# A nanobody against a Nocardiopsis immunity protein

The target is an immunity protein from a contact-dependent growth inhibition system of Nocardiopsis, and the sequence used may be one domain of it.

Target sequence: MSNIEEKYPTIKKLFITYLHQDWTIDGENLPDLFENLKALQGMSADLIQEINSLLSENYSNEDLDYIFFNRWLAGYEPDEDEGETWHDVLRQIRSISESYSQK

The binder is a 122-residue nanobody (VHH), numbered sequentially along its chain.

Starting design: QVQLVESGGGSVQPGESLRLSCQASGRDSNLRVMAWYRQAPGKQRELVARIRRDGSTLYGDSAWGRFTISRDNTRNTVYLQMTSLNVEDTAVYYCNGRNKDPGRPHVAIFYWGRGTQVTVSS

Here is the predicted structure of the unmutated complex.
Amino acid sequence: MSNIEEKYPTIKKLFITYLHQDWTIDGENLPDLFENLKALQGMSADLIQEINSLLSENYSNEDLDYIFFNRWLAGYEPDEDEGETWHDVLRQIRSISESYSQK
Amino acid sequence: QVQLVESGGGSVQPGESLRLSCQASGRDSNLRVMAWYRQAPGKQRELVARIRRDGSTLYGDSAWGRFTISRDNTRNTVYLQMTSLNVEDTAVYYCNGRNKDPGRPHVAIFYWGRGTQVTVSS
Repeated sequence: MSNIEEKYPTIKKLFITYLHQDWTIDGENLPDLFENLKALQGMSADLIQEINSLLSENYSNEDLDYIFFNRWLAGYEPDEDEGETWHDVLRQIRSISESYSQK
Repeated sequence: QVQLVESGGGSVQPGESLRLSCQASGRDSNLRVMAWYRQAPGKQRELVARIRRDGSTLYGDSAWGRFTISRDNTRNTVYLQMTSLNVEDTAVYYCNGRNKDPGRPHVAIFYWGRGTQVTVSS
């Protein structure tokens, strides 16, 4: 858990730099953010690789919640009322990234 | 919209105990997650403990075995019982709360108290 910053630096940059507590200044949702921010589009290949690796690990939703919220202070959260988990959020980010990684 | 007010800080000697309180007030003040962070001089702010509305807890490394977080949802108050205090526990302790934006999915709203000083010295 404490080594996630070393293993997944692009995911860390995504949450700290773009999904921070004021993230809605750049868009209304994740697809909108990627459309509006060329930097996110440019990160797409690295995001796909890191997300695939992270999802192959045994992190629980609580492990990811601790990292993304309590360590990285993300302002983006899963929609718990709809049963969404952090894994679901990461899968969505991967799906969006796939649409940009092929130019 | 939510105000967090800490109390219970102060100066104590090593080995003594303190109990911090933080009351949330305002609209939607039954927060999904409440937490205590601390920041010592020259150090980065760190999580001490957090507690969800259902009572489930998570403790940071510095709190292990010595501190207990609890909450009273009817009073919208979170507590941190600190025992066996030592000089390394000297810090400003911040109450933190997290809620969901009622009108926007996926938007977390964070609230911070102004902090309460805890000083442990002989």

The site on the target is acidic and aromatic. Helices contribute W23, T24, D65, Y66, F69 and N70, and loops supply Q21, E28, N29 and the stretch from L73 to E80. Every structure and binding outcome here is computed, and none has been measured.

In the starting model, the binder's R32 in CDR1 pairs with target E77 and E80, while R50 and R52 in CDR2 pair with target E62 and D65. CDR3 runs along the target loop, forming backbone hydrogen bonds to G75 and E77. All changes are in the binder, and each variant is built on and compared with the best design so far.

## H106M + F110M

With H106M + F110M applied, predicted binding is roughly maintained. In CDR3, H106 lies along target residues 76 to 79 and hydrogen-bonds to E84. Methionine gives up that bond and leans on target W23 and Y76, keeping the backbone bond to E77. M110 trades phenylalanine's contacts with target Q21, F69 and A74 for L73. Flexible nonpolar side chains seem acceptable here, but the starting design stays.

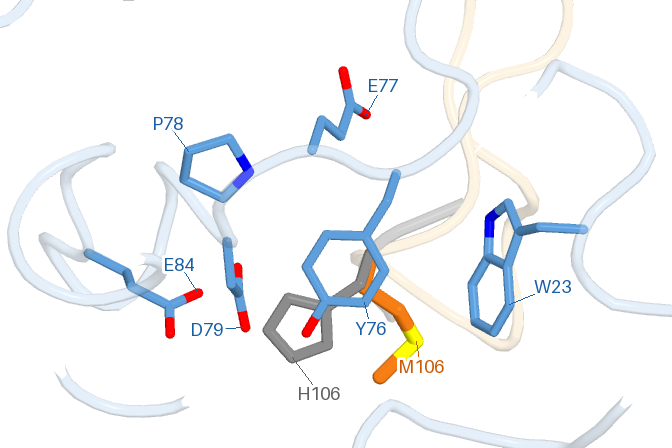
H106M, with the old side chain in gray, the new one in orange, and target residues including W23, Y76 and E77 in blue. Throughout, dashed lines are the polar contacts of just the one model drawn; only those that persist from model to model count as bonds in the text.

## R32Y + F110Y

R32Y + F110Y about matches the starting design in predicted binding and is not kept. Y32 replaces the salt bridges to target E77 and E80 with a hydrogen bond to E80. Y110 leaves target F69 for L73 and bonds to the A74 backbone. The binder's R98 switches from target D65 to E77, and its K100 pairs with E80, which may compensate for the missing arginine.

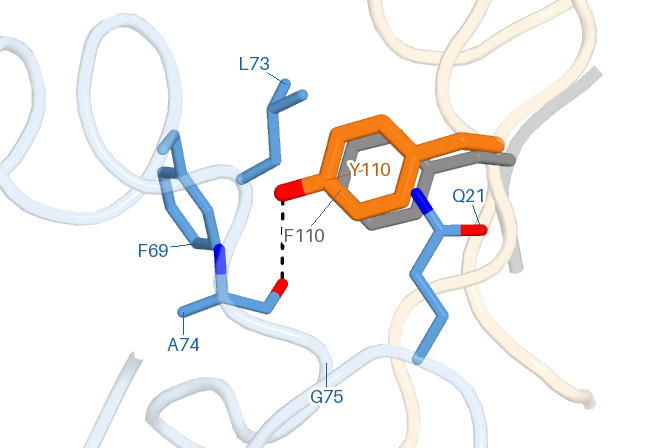
F110Y with target Q21, F69, L73, A74 and G75.

## R98H + F110D

R98H + F110D greatly weakens the predicted association and is dropped. No reliable binding mode emerges, so the new contacts are unknown. In CDR3, histidine lacks the reach and steady charge with which R98 meets target D65, and aspartate puts a negative charge where F110 touches target F69 and A74. Either could be responsible.

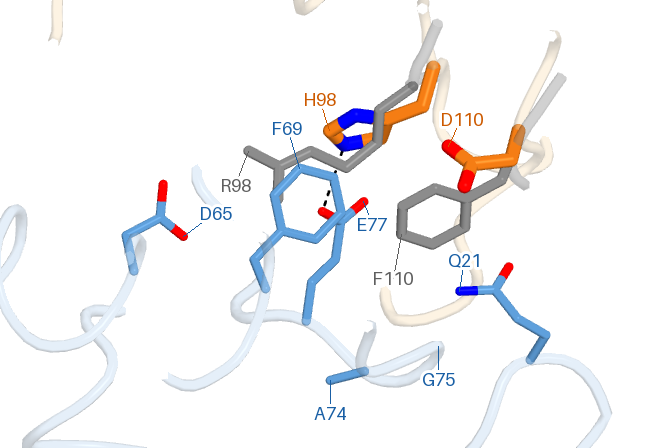
R98H + F110D with target Q21, D65, F69, A74, G75 and E77.

## R52K + H106G

R52K + H106G shifts modelled binding unfavorably and is set aside. K52 keeps its charge but has no lasting hold on target E62 or D65. G106 retains only the backbone bond to target E77, having no side chain to lay against the loop. The binder's Y37 and R50 also lose their hydrogen bonds to target N70. Both changes thin the interface, and their effects cannot be separated.

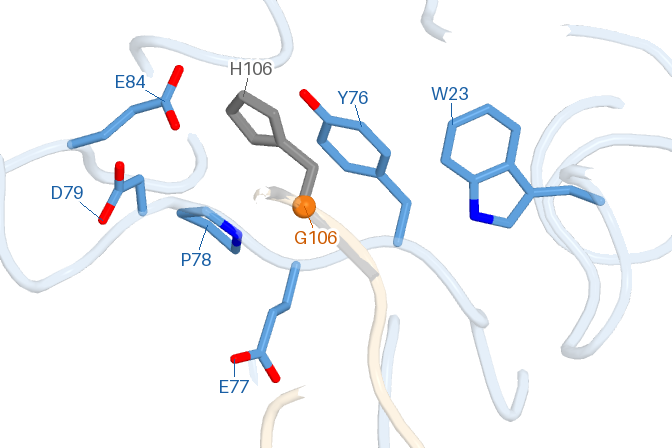
H106G with target W23, Y76, E77, P78, D79 and E84.

## V107F + A108F

V107F + A108F is expected to impair binding severely and is discarded. V107 rests on target W23, while A108 sits against F69, G75 and E77 and bonds to the G75 backbone. The variant's placement is too uncertain to interpret. A plausible cause is that the rings crowd a stretch of CDR3 where the two backbones must come close.

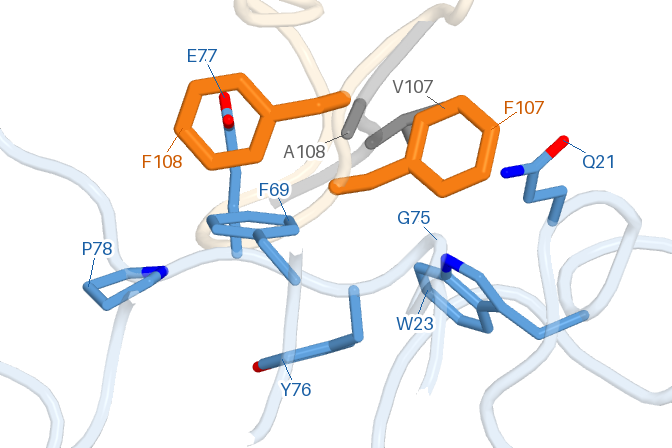
V107F + A108F laid onto the earlier design's pose, with target residues including W23, F69, G75 and E77.

## R50M + R98F

In the presence of R50M + R98F, computed binding appears sharply diminished, and the starting design stands. Both arginines form salt bridges to target D65, and R50 also reaches E62 and N70. Their replacements are neutral and nonpolar, and the model finds no dependable docking. Stripping positive charge from beside this acidic helix is a likely explanation, though neither position is singled out.

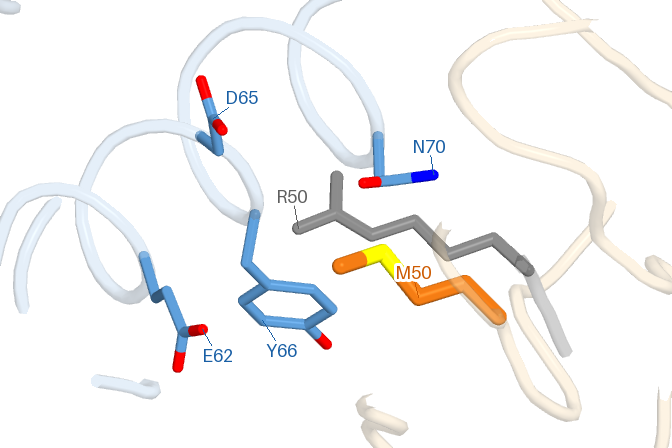
R50M with target E62, D65, Y66 and N70.

## R98K + F110W

With R98K + F110W applied, predicted binding is reduced, so the pair is not kept. K98 still touches target F69 but pairs with E77 in place of D65. W110 contacts target Q21, F69 and L73 and bonds to the A74 backbone. These contacts look reasonable, yet the binder's R50 and R52 both lose target E62, suggesting that the changes disturb the fit further away.

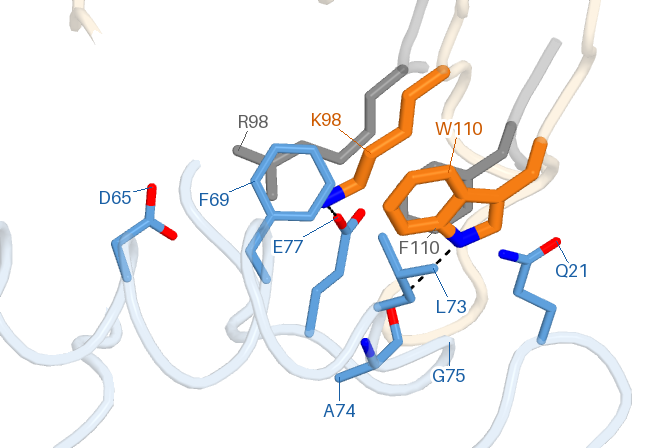
R98K + F110W with target residues including D65, F69, L73, A74 and E77.

## R52Q + L58E

R52Q + L58E outperforms the starting design in predicted binding and becomes the best design so far. In CDR2, Q52 gives up the salt bridges to target E62 and D65 and only grazes E62. E58 rests against target Y66, as leucine did. The binder's R50 and Y59 backbone now also engage Y66, and P105 meets target D79, while Y37 loses its bond to N70.

CDR2 may settle better with less crowding of positive charge, but neither change is isolated. The R52 salt bridges appear dispensable, which casts more suspicion on glycine in R52K + H106G.

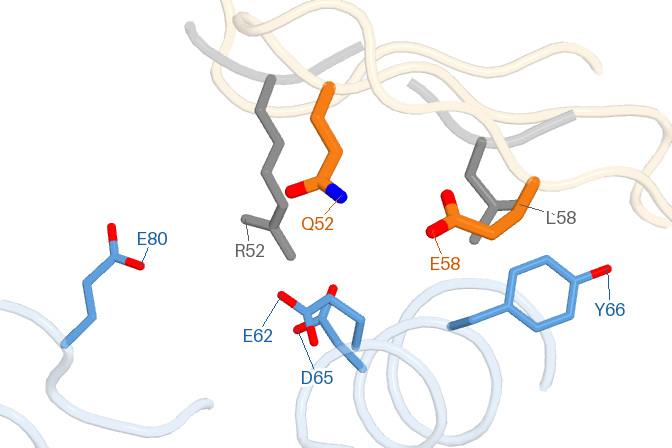
R52Q + L58E with target E62, D65, Y66 and E80.

## A35K + P105Y

A35K + P105Y greatly weakens the modelled association and is dropped. A35 in CDR1 only brushes target N70, and P105 in CDR3 lies against target D79. The variant has no trustworthy placement. Lysine may be too long for the space around position 35, or tyrosine may disrupt the CDR3 turn.

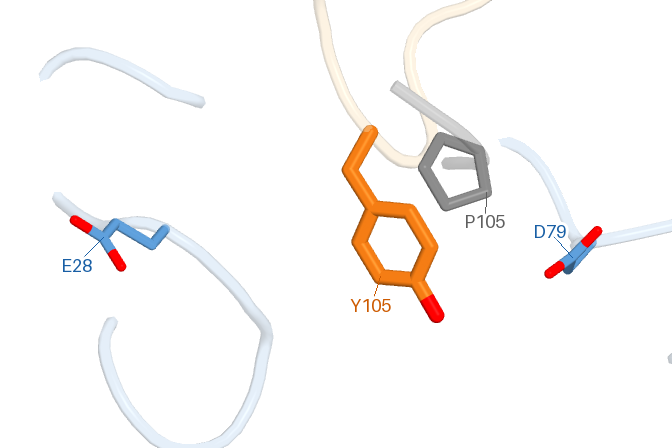
P105Y with target E28 and D79.

## R98L

R98L shifts predicted binding strongly for the worse and is not kept. In the best design so far, R98 bridges target D65 and E77 while lying against F69. Leucine preserves only the F69 contact, and the binder's Y59 loses its backbone bond to target Y66. This lone change suggests that nonpolar contact cannot replace arginine's charged, hydrogen-bonding tip.

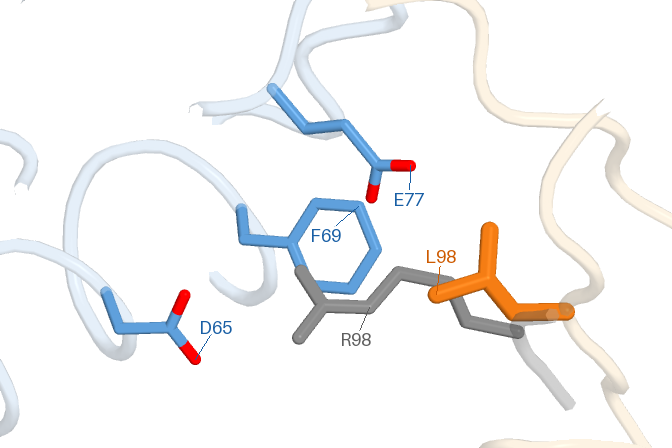
R98L with target D65, F69 and E77.

## P105D

P105D is expected to make little difference to binding and is not adopted. It replaces proline's contact with target D79 by a nearby like charge. The binder's K100 gains contact with target E77 and R104 bonds to T24, while Y37 leaves L73. Solvent exposure or the new contacts may offset the repulsion. Proline itself does not seem essential.

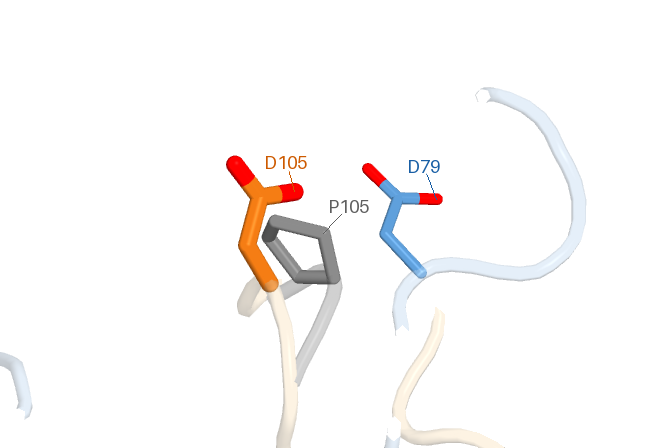
P105D with target D79.

## R32V

In the presence of R32V, computed binding appears diminished, and arginine stays. Valine is short and nonpolar, and nothing steady replaces the salt bridges to target E77 and E80. The binder's R50 and Y59 also lose target Y66, and A108 loses E77. K100 picks up target E80, but apparently that is not enough.

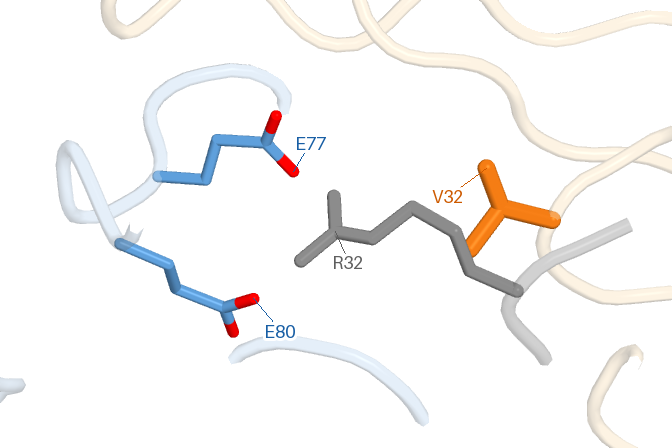
R32V with target E77 and E80.

## V107S + A108Y

With V107S + A108Y applied, predicted binding is greatly reduced, and the pair is discarded. The model cannot place this variant with confidence. Serine offers less nonpolar surface to target W23, and tyrosine adds bulk beside G75 and E77. Both pairs with a ring at 108 fare badly, which points to crowding, although each also changes 107.

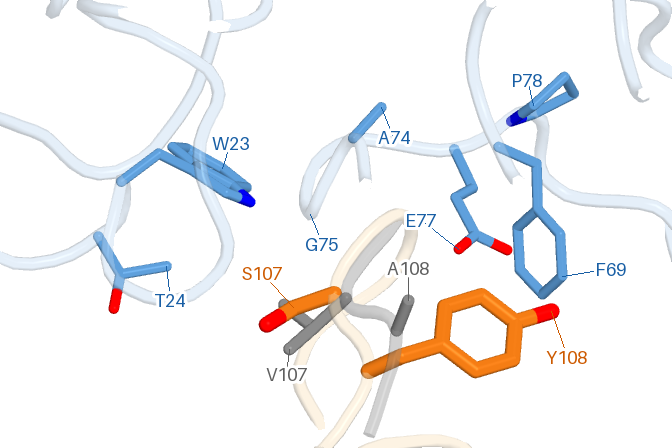
V107S + A108Y with target residues including W23, T24, G75 and E77.

## R98V

R98V underperforms the best design so far in predicted binding and is set aside. Like leucine, valine keeps target F69 and loses the bridges to D65 and E77. The binder's R32 also loses target E80 and R50 loses Y66, while E58 and W112 gain hydrogen bonds to target N70 and Q21. The contacts do not clearly explain why valine costs less than leucine.

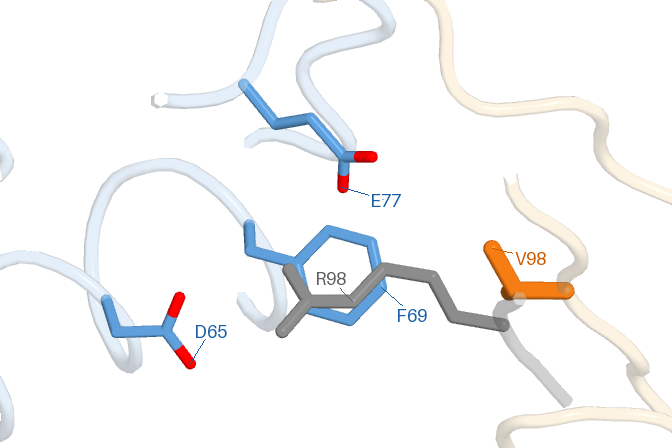
R98V with target D65, F69 and E77.

## R32L

R32L weakens the predicted association and is not kept. Leucine makes no lasting contact where arginine holds target E77 and E80. Despite small gains elsewhere, the binder again loses contacts with target Y66, and R98 loses D65. Together with valine and the tolerated tyrosine pair, this suggests that position 32 needs a polar tip able to reach the glutamates.

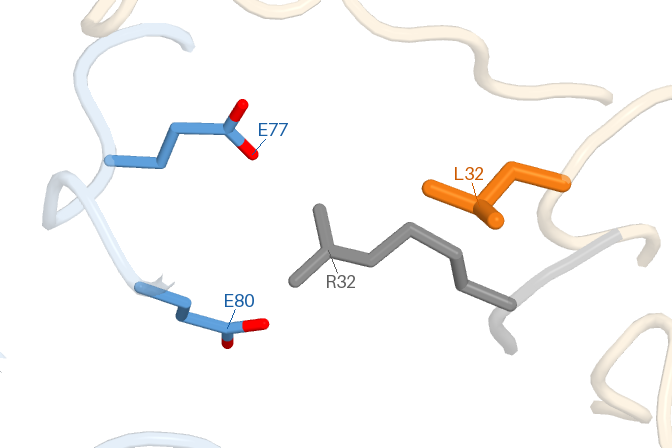
R32L with target E77 and E80.

## E58L + H106Y

E58L + H106Y shifts modelled binding favorably and becomes the best design so far. Position 58 returns to leucine, still against target Y66. Y106 keeps target Y76 and the backbone bond to E77, but turns from P78, D79 and E84 toward W23 and N29, with a hydrogen bond to the E28 backbone. The binder's R98 exchanges target D65 for bonds to the F69 and A74 backbones, V107 gains T24, and R50 and Y59 let go of Y66.

Tyrosine's ring and hydroxyl plausibly suit this aromatic, polar patch, but removing a negative charge at 58 could also contribute.

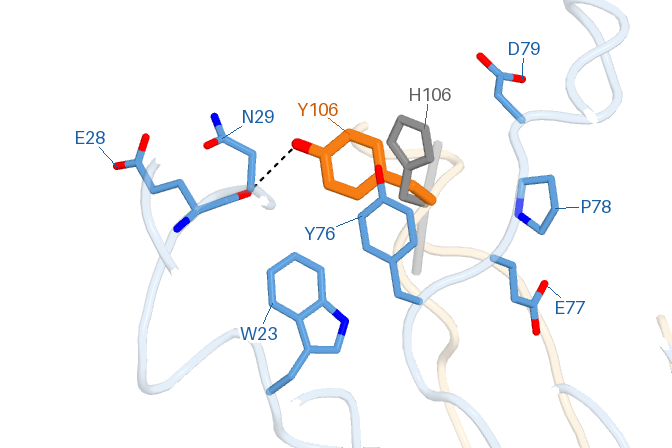
H106Y with target residues including W23, E28, N29, Y76 and E77.

## A108S

A108S is expected to improve binding and is carried forward as the best design so far. Serine preserves alanine's backbone bond and close fit to target G75, and turns a simple contact with E77 into a hydrogen bond. The binder's K100 also gains target E77, while R50 loses contact with N70. A hydroxyl probably helps because it satisfies the glutamate with little added bulk.

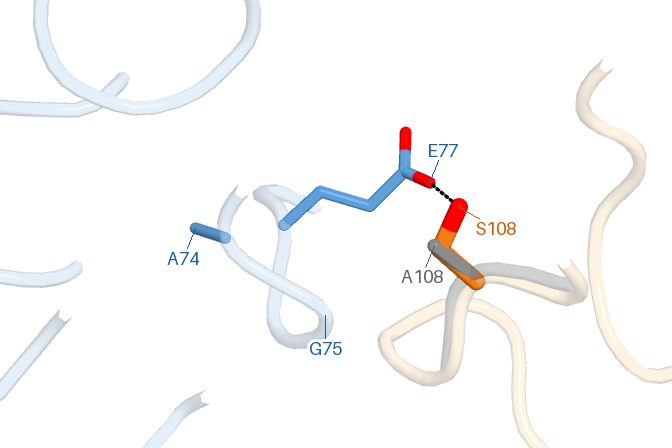
A108S with target A74, G75 and E77.

## R50K

In the presence of R50K, predicted binding appears essentially unaffected, and arginine is retained. Lysine keeps the salt bridge to target D65 and adds contact and a hydrogen bond with N70, while the binder's R98 pairs with target E77. The additions bring no clear gain, suggesting that either positive side chain serves at 50.

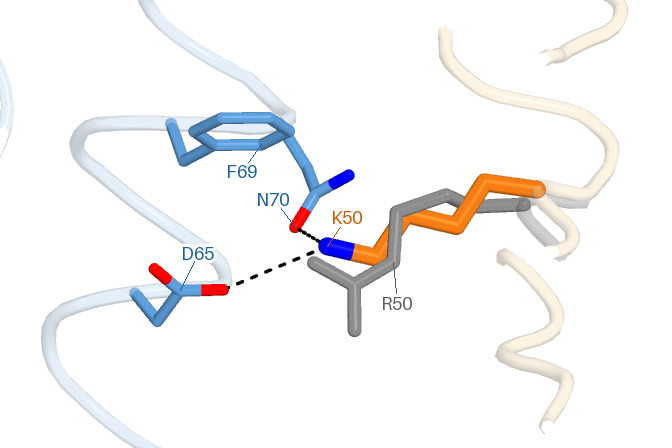
R50K with target D65, F69 and N70.

## The resulting design

The best design overall carries R52Q + H106Y + A108S, with position 58 back at its original leucine. It is predicted to bind far better than the start, and its modelled interface is confident.

Final design: QVQLVESGGGSVQPGESLRLSCQASGRDSNLRVMAWYRQAPGKQRELVARIQRDGSTLYGDSAWGRFTISRDNTRNTVYLQMTSLNVEDTAVYYCNGRNKDPGRPYVSIFYWGRGTQVTVSS

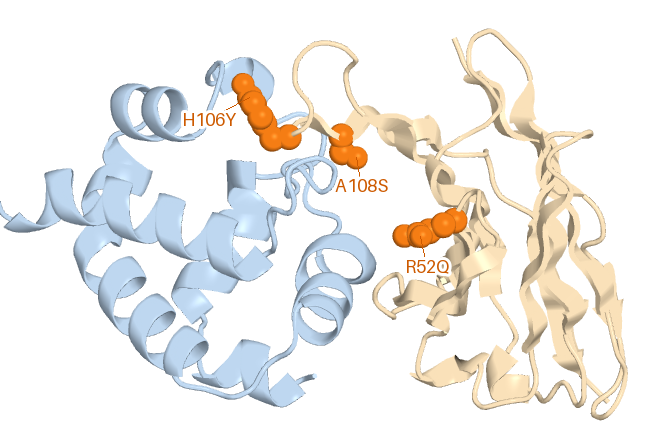
The final complex, with the target in pale blue, the binder in pale orange, and side chains that differ from the start as orange spheres.

## What this target wants from a binder

The predictions favor a CDR3 that pairs its backbone with target G75 and E77 through positions 108 and 106. Serine at 108 adds a hydrogen bond to E77 while staying small. Tyrosine at 106, tested only alongside E58L, reaches target W23, E28, N29 and Y76, with the binder's V107 covering W23 and T24. Position 110 keeps phenylalanine against target Q21 and L73 to G75, though methionine and tyrosine are tolerated in paired changes.

They also favor positive charge at selected positions: arginine at 32 for target E77 and E80, arginine or lysine at 50 for D65, and arginine at 98, which lies on F69 and can bond to either the nearby acids or the target backbone. Position 52 can be a neutral glutamine, and leucine at 58 covers target Y66 and N70.

The clearest changes to avoid are aliphatic replacements at 32 and 98. On weaker evidence from paired changes, the predictions also disfavor rings at 107 or 108, glycine at 106, aspartate at 110, methionine at 50, and A35K combined with P105Y.